# A nanobody against an Immunity protein 30 domain, mutation by mutation

The starting design was a 115-residue nanobody that laid all three CDRs against an acidic face of its target, an Immunity protein 30 domain-containing protein. Every structure and binding outcome described here was computed, and none was measured.

Target sequence: MITFRKLIGDINKNQESDQQSPLEVWFESVLDVPIDSLAVEDLCRAIRQKVCIEQLMPRVLAVLTEDPLAGEYYDGELIASLSTLGNGDLKNSKDVFFEIKKIINKIDTSDLDSELKSDVLKISK

Starting nanobody: QLQLVESGGGLVQAGGSMRLSCAASRNIRNRAVGWHRQAPGKQRELVAKIRRRHIFYADSVKGRFTISRDNTKNTVYLQMNSLKVEDTAVYYCAAPQYRSLLLYWGQGTQVTVSS

The predicted pose of the binder on its target:
Amino acid sequence: MITFRKLIGDINKNQESDQQSPLEVWFESVLDVPIDSLAVEDLCRAIRQKVCIEQLMPRVLAVLTEDPLAGEYYDGELIASLSTLGNGDLKNSKDVFFEIKKIINKIDTSDLDSELKSDVLKISK
Amino acid sequence: QLQLVESGGGLVQAGGSMRLSCAASRNIRNRAVGWHRQAPGKQRELVAKIRRRHIFYADSVKGRFTISRDNTKNTVYLQMNSLKVEDTAVYYCAAPQYRSLLLYWGQGTQVTVSS
């Protein structure tokens, strides 16, 4: 099972402070979770932090295949997270991202919030 | 901008029932809408949340409260049964801002459960 710990290695070697940031606390909480089992909220956060994007994309595809509007706090939260990625972030994931775009292109945008509609259309292009 | 207005609060005897409504100024079908409550001297707590068919309840209200929504009215409901004195609080509905963890909040509705 692929985990962030296996991909990144020893995180504690750079810990110089007794106090951890909320982001560091979060990352420790998911460090040993199989990436293919990440909950939607954690997947969204990992994408926003641009951690291991190549290894996250198959999980993104699986989640969107089951629910194209996946999210914890709002529909399309995963799509919104993807909209933060640039071409450099996706250069090793083009085939998987092509499949992701196919799913997103099929979303009926007529009933979506204007902000979500904008993100869907941006990625669909 | 999203506006949320709660209604349906009031005084009820312990063991009774009450339904709260949260009316939204625009379409909320794509947002996780939550009911929170704040008792005097206590921190505000999430009691129930709904996003499409995904529903969460705090342990203190499971089996007694039911959250639901009517997308044709842009309204989310909280049905509260078997009310206890400790359910006395101001109840707020909340929904997230897009791309943020910040919430839009209503002004709240008072629920008072008398023994």

Residues are numbered sequentially along each chain, without an antibody numbering scheme. The nanobody sat around a target loop running from Asp67 to Asp75, which displayed Tyr73 and Tyr74. CDR1 paired with that loop's backbone and reached across to target Asp111 and Asp113, while CDR2 met the loop's acids with basic side chains. CDR3 lay against the tyrosines and the helices carrying target Ser83 and Asp119. This design served as the first running best.

## Y98R

With Y98R in place, the target was predicted to be engaged worse than by the starting design. In CDR3, Tyr98 had rested against target Tyr74, Glu115, Leu116 and Asp119, hydrogen-bonding to the last. Arginine could not be placed reliably. Although its charge might seem to suit the nearby acids, I suspect the site needed the broad surface of a ring. Tyr98 stayed.

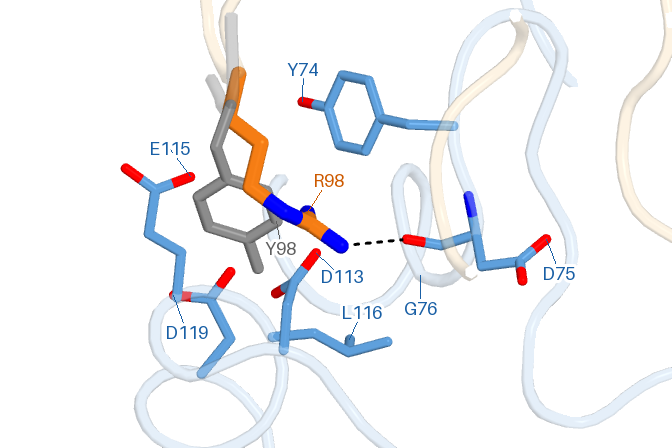
Y98R, with the old side chain in gray, the new one in orange and target residues, including Tyr74, Glu115, Leu116 and Asp119, in blue. In every panel, a dashed line is a polar contact in that particular model; some don't hold up in repeat predictions, and the text doesn't count them.

## A32Y

When the binder took on A32Y, its complex was expected to form less readily. Ala32 in CDR1 had sat against target Tyr73, with a hydrogen bond joining their backbones. The new tyrosine had no well-defined position, probably because such closely paired chains left little room for a ring. The alanine was kept.

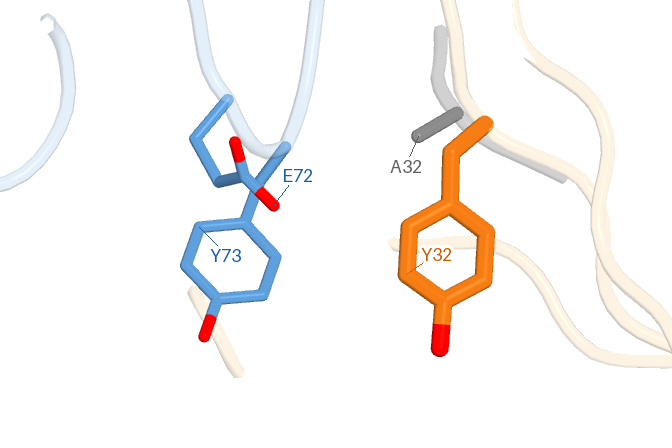
A32Y beside target Glu72 and Tyr73.

## N30H

In a word, the prediction for N30H was better. Like the asparagine, this CDR1 histidine bonded to target Asp75 through both backbone and side chain, and lay against Asp75 and Leu112. It gave up contact with target Leu116 and a hydrogen bond to the Asp113 backbone, so the contacts alone did not explain the gain. N30H entered the running best.

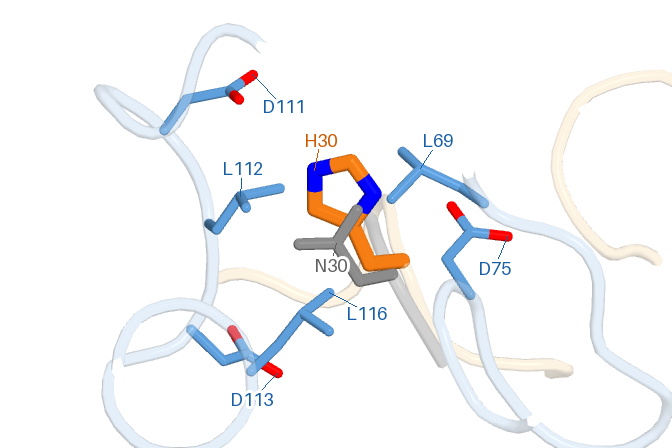
N30H among target Asp75, Asp111, Leu112, Asp113 and Leu116.

## R31I

After R31I, modelled recognition of the target continued essentially unaltered. This CDR1 position traded a salt bridge to target Asp113 for nonpolar contact with Tyr74. Nearby, binder Arg51 gained a salt bridge to target Asp67, while binder Arg52 lost its hydrogen bond to the target's Leu69 backbone. These changes may have roughly cancelled, and Arg31 remained.

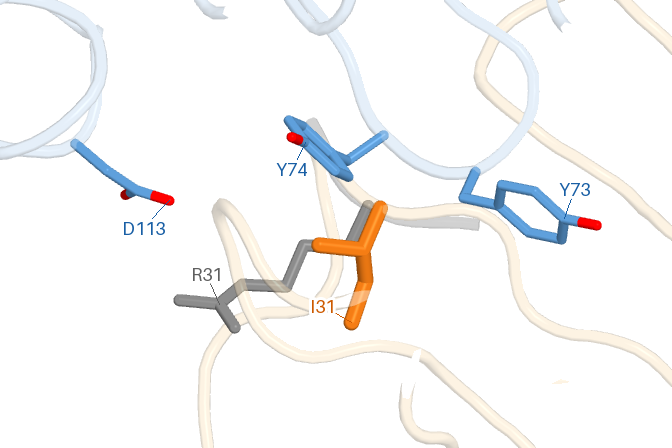
R31I with target Tyr73, Tyr74 and Asp113.

## R29K

The R29K mutant was computed to engage the target about as well as the running best did. Lysine preserved the salt bridge from CDR1 to target Asp111, suggesting that either long, positive side chain could serve there. The mutation was not carried forward.

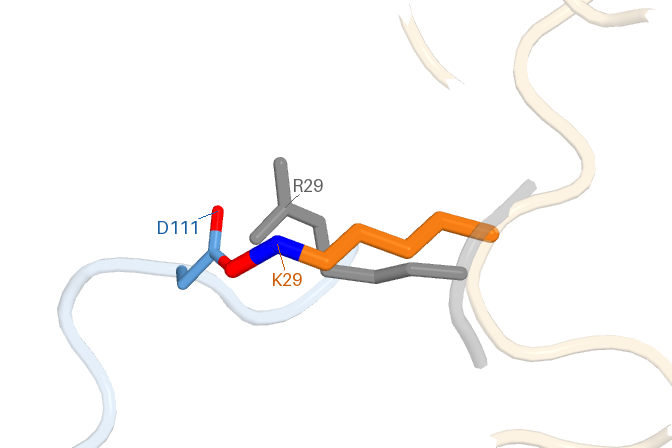
R29K next to target Asp111.

## R51Y

Once the binder carried R51Y, the complex was predicted to form more readily. Arg51 in CDR2 had made a salt bridge with target Asp75, touched Tyr74 and bonded to the Gly71 backbone. Tyrosine lay along the target loop from Gly71 to Tyr74, hydrogen-bonding to the backbones of Tyr74 and Asp75 and to the Asp75 side chain.

Elsewhere, binder Pro96 picked up target Tyr74, and binder Tyr98 reached target Ala80. The salt bridge from binder Lys49 to target Glu72 went, as did the packing of binder Arg52 against target Asp75. A closer fit to the loop may have outweighed those losses. R51Y joined N30H in the running best.

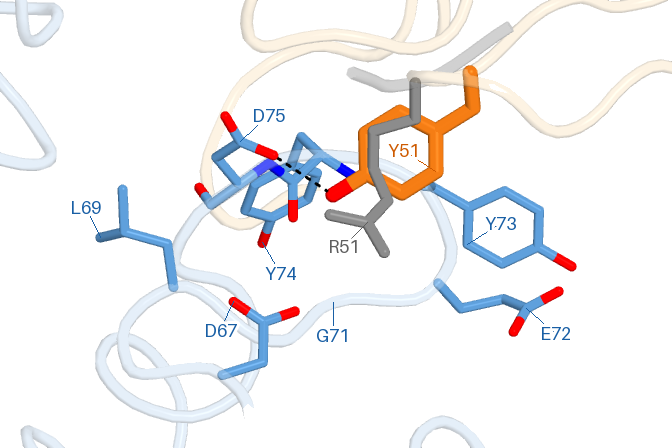
R51Y along the target stretch from Gly71 to Asp75.

## R99L

My one-word summary of the prediction for R99L would be worse. Arg99 in CDR3 had hydrogen-bonded to target Ser83 and formed a salt bridge with Asp119, though it sat near the like charge of target Lys122. Leucine kept the backbone bond to target Tyr74 and touched Ala80, and binder His30 gained a hydrogen bond to target Asp111. That apparently did not repay the loss of the polar links to Ser83 and Asp119, and the mutant was set aside.

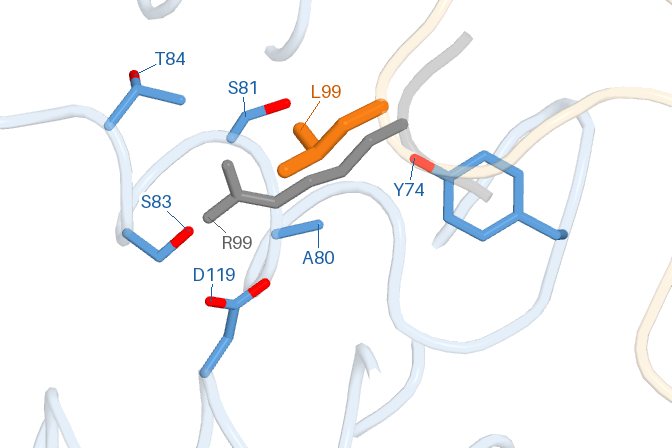
R99L with target Tyr74, Ala80, Ser83 and Asp119.

## Y51N

With Y51N made, predicted recognition stayed about the same. Asparagine replaced the tyrosine's extensive loop contacts with a hydrogen bond to the backbone of target Glu72, and binder Tyr98 lost touch with target Ala80. The rest of CDR2 seemed to compensate: Lys49 regained its salt bridge to target Glu72, while Arg52 and Arg53 settled against target Asp75 and Asp67, respectively.

A ring was therefore not essential, and part of the earlier gain may have come from replacing arginine with a neutral hydrogen-bonding residue. The running best kept Tyr51.

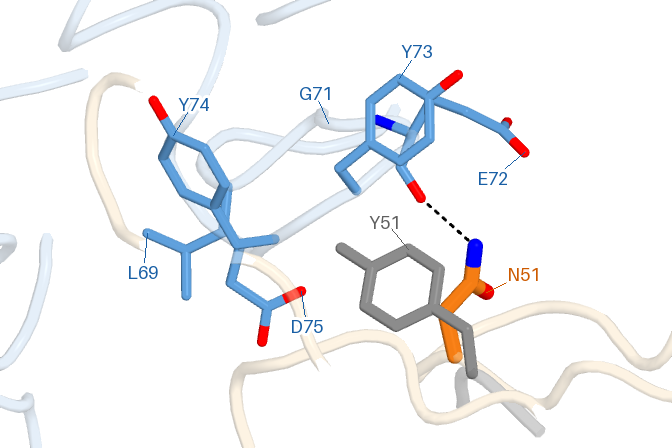
Y51N beside target Gly71, Glu72, Tyr73, Tyr74 and Asp75.

## R52A

With R52A in place, modelled engagement of the target was far worse than for the running best. Arg52 in CDR2 had formed salt bridges with target Asp67 and Asp75 and a hydrogen bond to the Leu69 backbone, spanning the loop. Alanine, whose placement was uncertain, had neither the reach nor the charge for that job, which likely explained the large drop. Arg52 was retained.

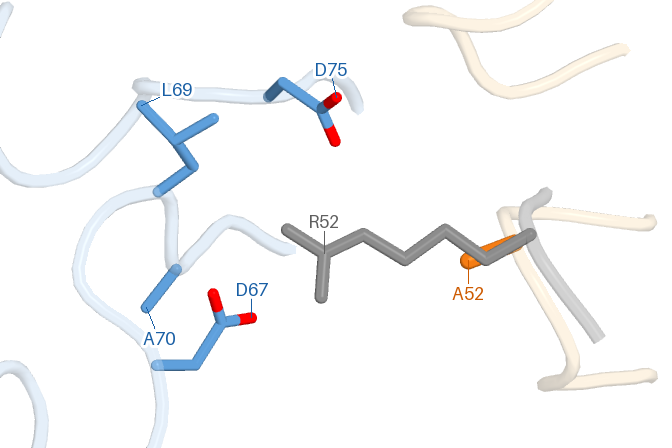
R52A with target Asp67, Leu69, Ala70 and Asp75.

## R99K

When the binder underwent R99K, its complex was expected to form more readily. Lysine held on to the arginine's bonds with target Tyr74, Ser83 and Asp119, added contact with Ala80, and no longer had the close approach to target Lys122. Binder His30 also bonded to target Asp111.

Leucine had offered those same additions, so the likely difference was that lysine supplied them while keeping the salt bridge and side-chain hydrogen bond. The running best became N30H+R51Y+R99K.

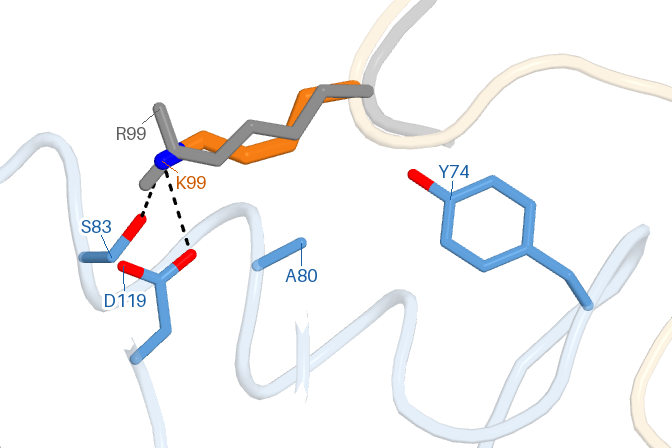
R99K among target Tyr74, Ala80, Ser83 and Asp119.

## A32G

Put in a word, the computed effect of A32G was neutral. Glycine kept the backbone pairing with target Tyr73 but lost the methyl group's contact with it. That contact appeared to contribute little, and Ala32 stayed.

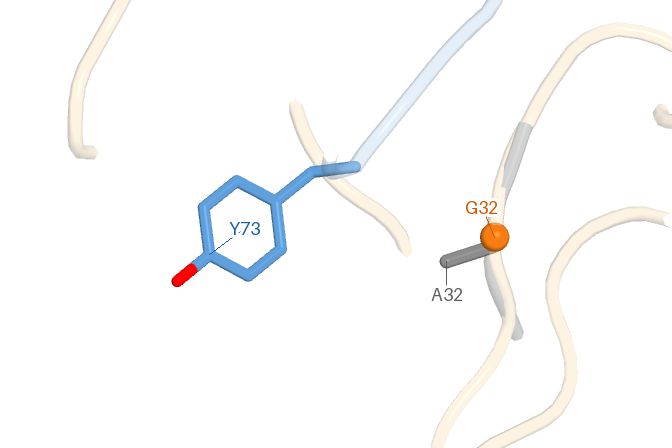
A32G next to target Tyr73.

## L103Y

Following L103Y, recognition was predicted to carry on much as before. Leu103 in CDR3 had made no consistent contact with the target, and tyrosine only grazed target Tyr73. The position seemed too peripheral for the swap to matter, and the leucine was left in place.

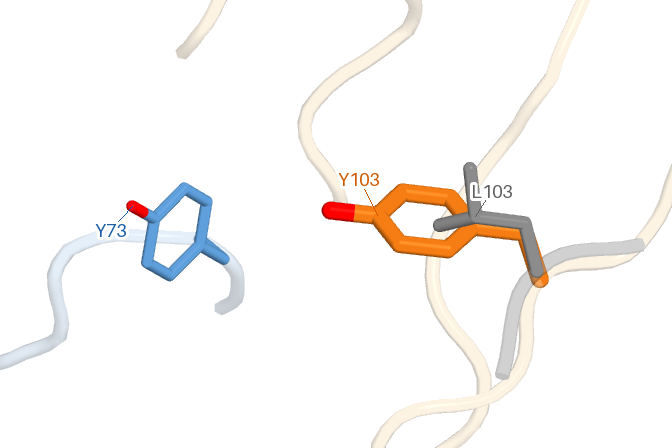
L103Y with target Tyr73.

## A32W

Carrying A32W, the binder was expected to engage the target worse than the running best did. Tryptophan kept both the backbone bond and the packing with target Tyr73, so no lost contact accounted for the result. With glycine tolerated and both aromatics disfavored, I would infer that bulk was hard to accommodate here. The mutation was dropped.

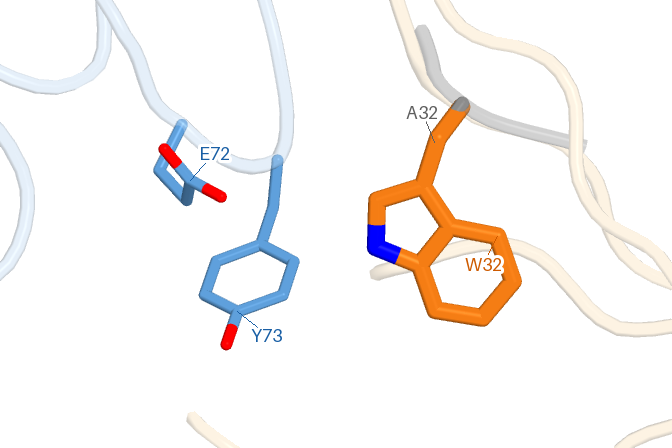
A32W beside target Glu72 and Tyr73.

## Y98L

With Y98L, the complex was predicted to form far less readily. Leucine still met target Tyr74 and Glu115 and newly touched Asp113, but it lost Ala80, Leu116 and Asp119, including the hydrogen bond. Next door, binder Lys99 lost its bond to target Ser83. Taken with the arginine mutant, this suggested that tyrosine's ring and hydroxyl were well suited to spanning the target's loop and helices. Tyr98 stayed.

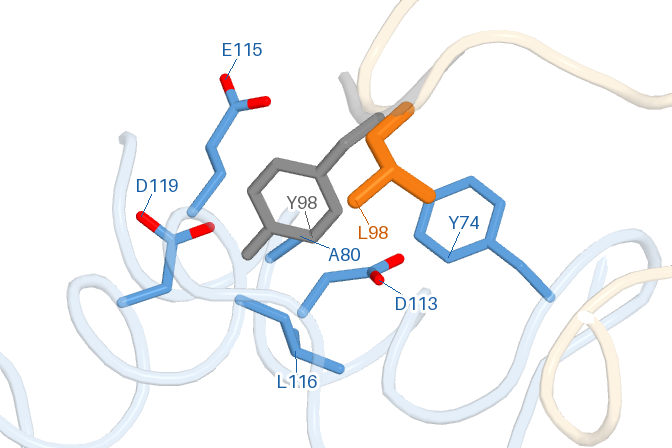
Y98L with target Tyr74, Ala80, Asp113, Glu115, Leu116 and Asp119.

## P96D

The short verdict on P96D, as modelled, was far worse. Pro96 in CDR3 had nestled against target Tyr73 and Tyr74, whereas aspartate hardly reached Tyr73. Binder Ala32 also lost its packing against that tyrosine, although binder Tyr98 gained contact with target Gly76. A carboxylate was probably a poor partner for aromatic rings on an acidic surface, and proline may also have held CDR3 in shape. The proline was kept.

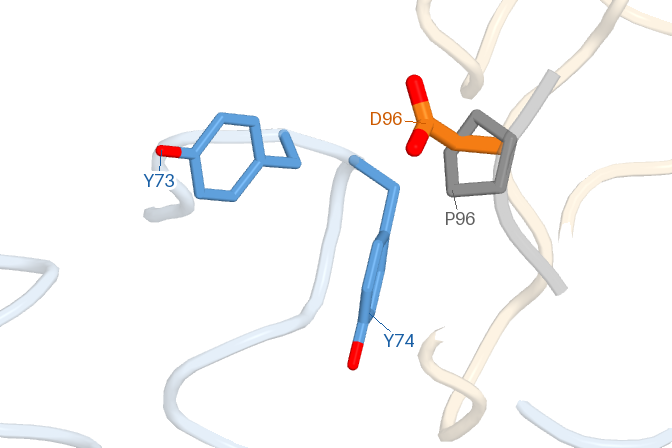
P96D beside target Tyr73 and Tyr74.

## Q97H

After Q97H, computed recognition of the target was essentially unchanged. Glutamine and histidine alike only brushed target Tyr74, so this CDR3 side chain seemed to contribute little. Binder His30 lost its hydrogen bond to target Asp111 at no evident cost. The mutation was not adopted.

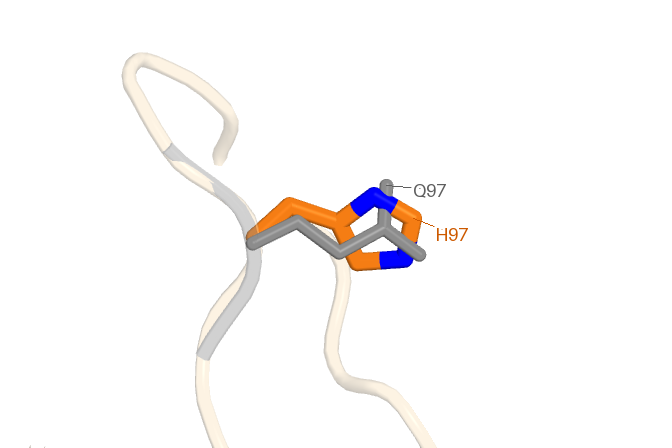
Q97H, with no target residue near enough to be drawn.

## N30H+R51Y+R99K

The best design overall carried N30H+R51Y+R99K. Its predicted binding ranked far above that of the start, although the modelled interface carried only moderate confidence.

Final nanobody: QLQLVESGGGLVQAGGSMRLSCAASRNIRHRAVGWHRQAPGKQRELVAKIYRRHIFYADSVKGRFTISRDNTKNTVYLQMNSLKVEDTAVYYCAAPQYKSLLLYWGQGTQVTVSS

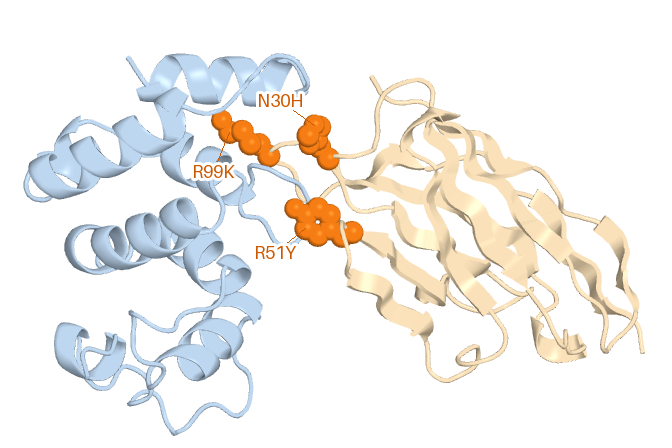
The whole final complex, with the target in pale blue, the binder in pale orange and the side chains changed by N30H+R51Y+R99K as orange spheres.

The predictions favored a binder that gripped the target loop around Tyr73, Tyr74 and Asp75 while reaching the adjacent helices. Binder positions 52, 96 and 98 were the most sensitive: arginine at 52 spanned the loop's acids, proline at 96 met its tyrosines, and tyrosine at 98 extended to target Asp119. Around those, the preferred binder residues were histidine at 30, lysine at 99 and a neutral hydrogen-bonding side chain at 51, where asparagine did about as well as tyrosine. Position 32 did best when small, while 29, 31, 97 and 103 each tolerated the substitution tried.

The predictions argued against bulk at binder position 32, truncation at 52, an acid at 96, arginine or leucine at 98, and a purely nonpolar side chain at 99. Acidic as this target surface was, positive charge was favored only at particular positions, and did not substitute for a well-fitted aromatic ring.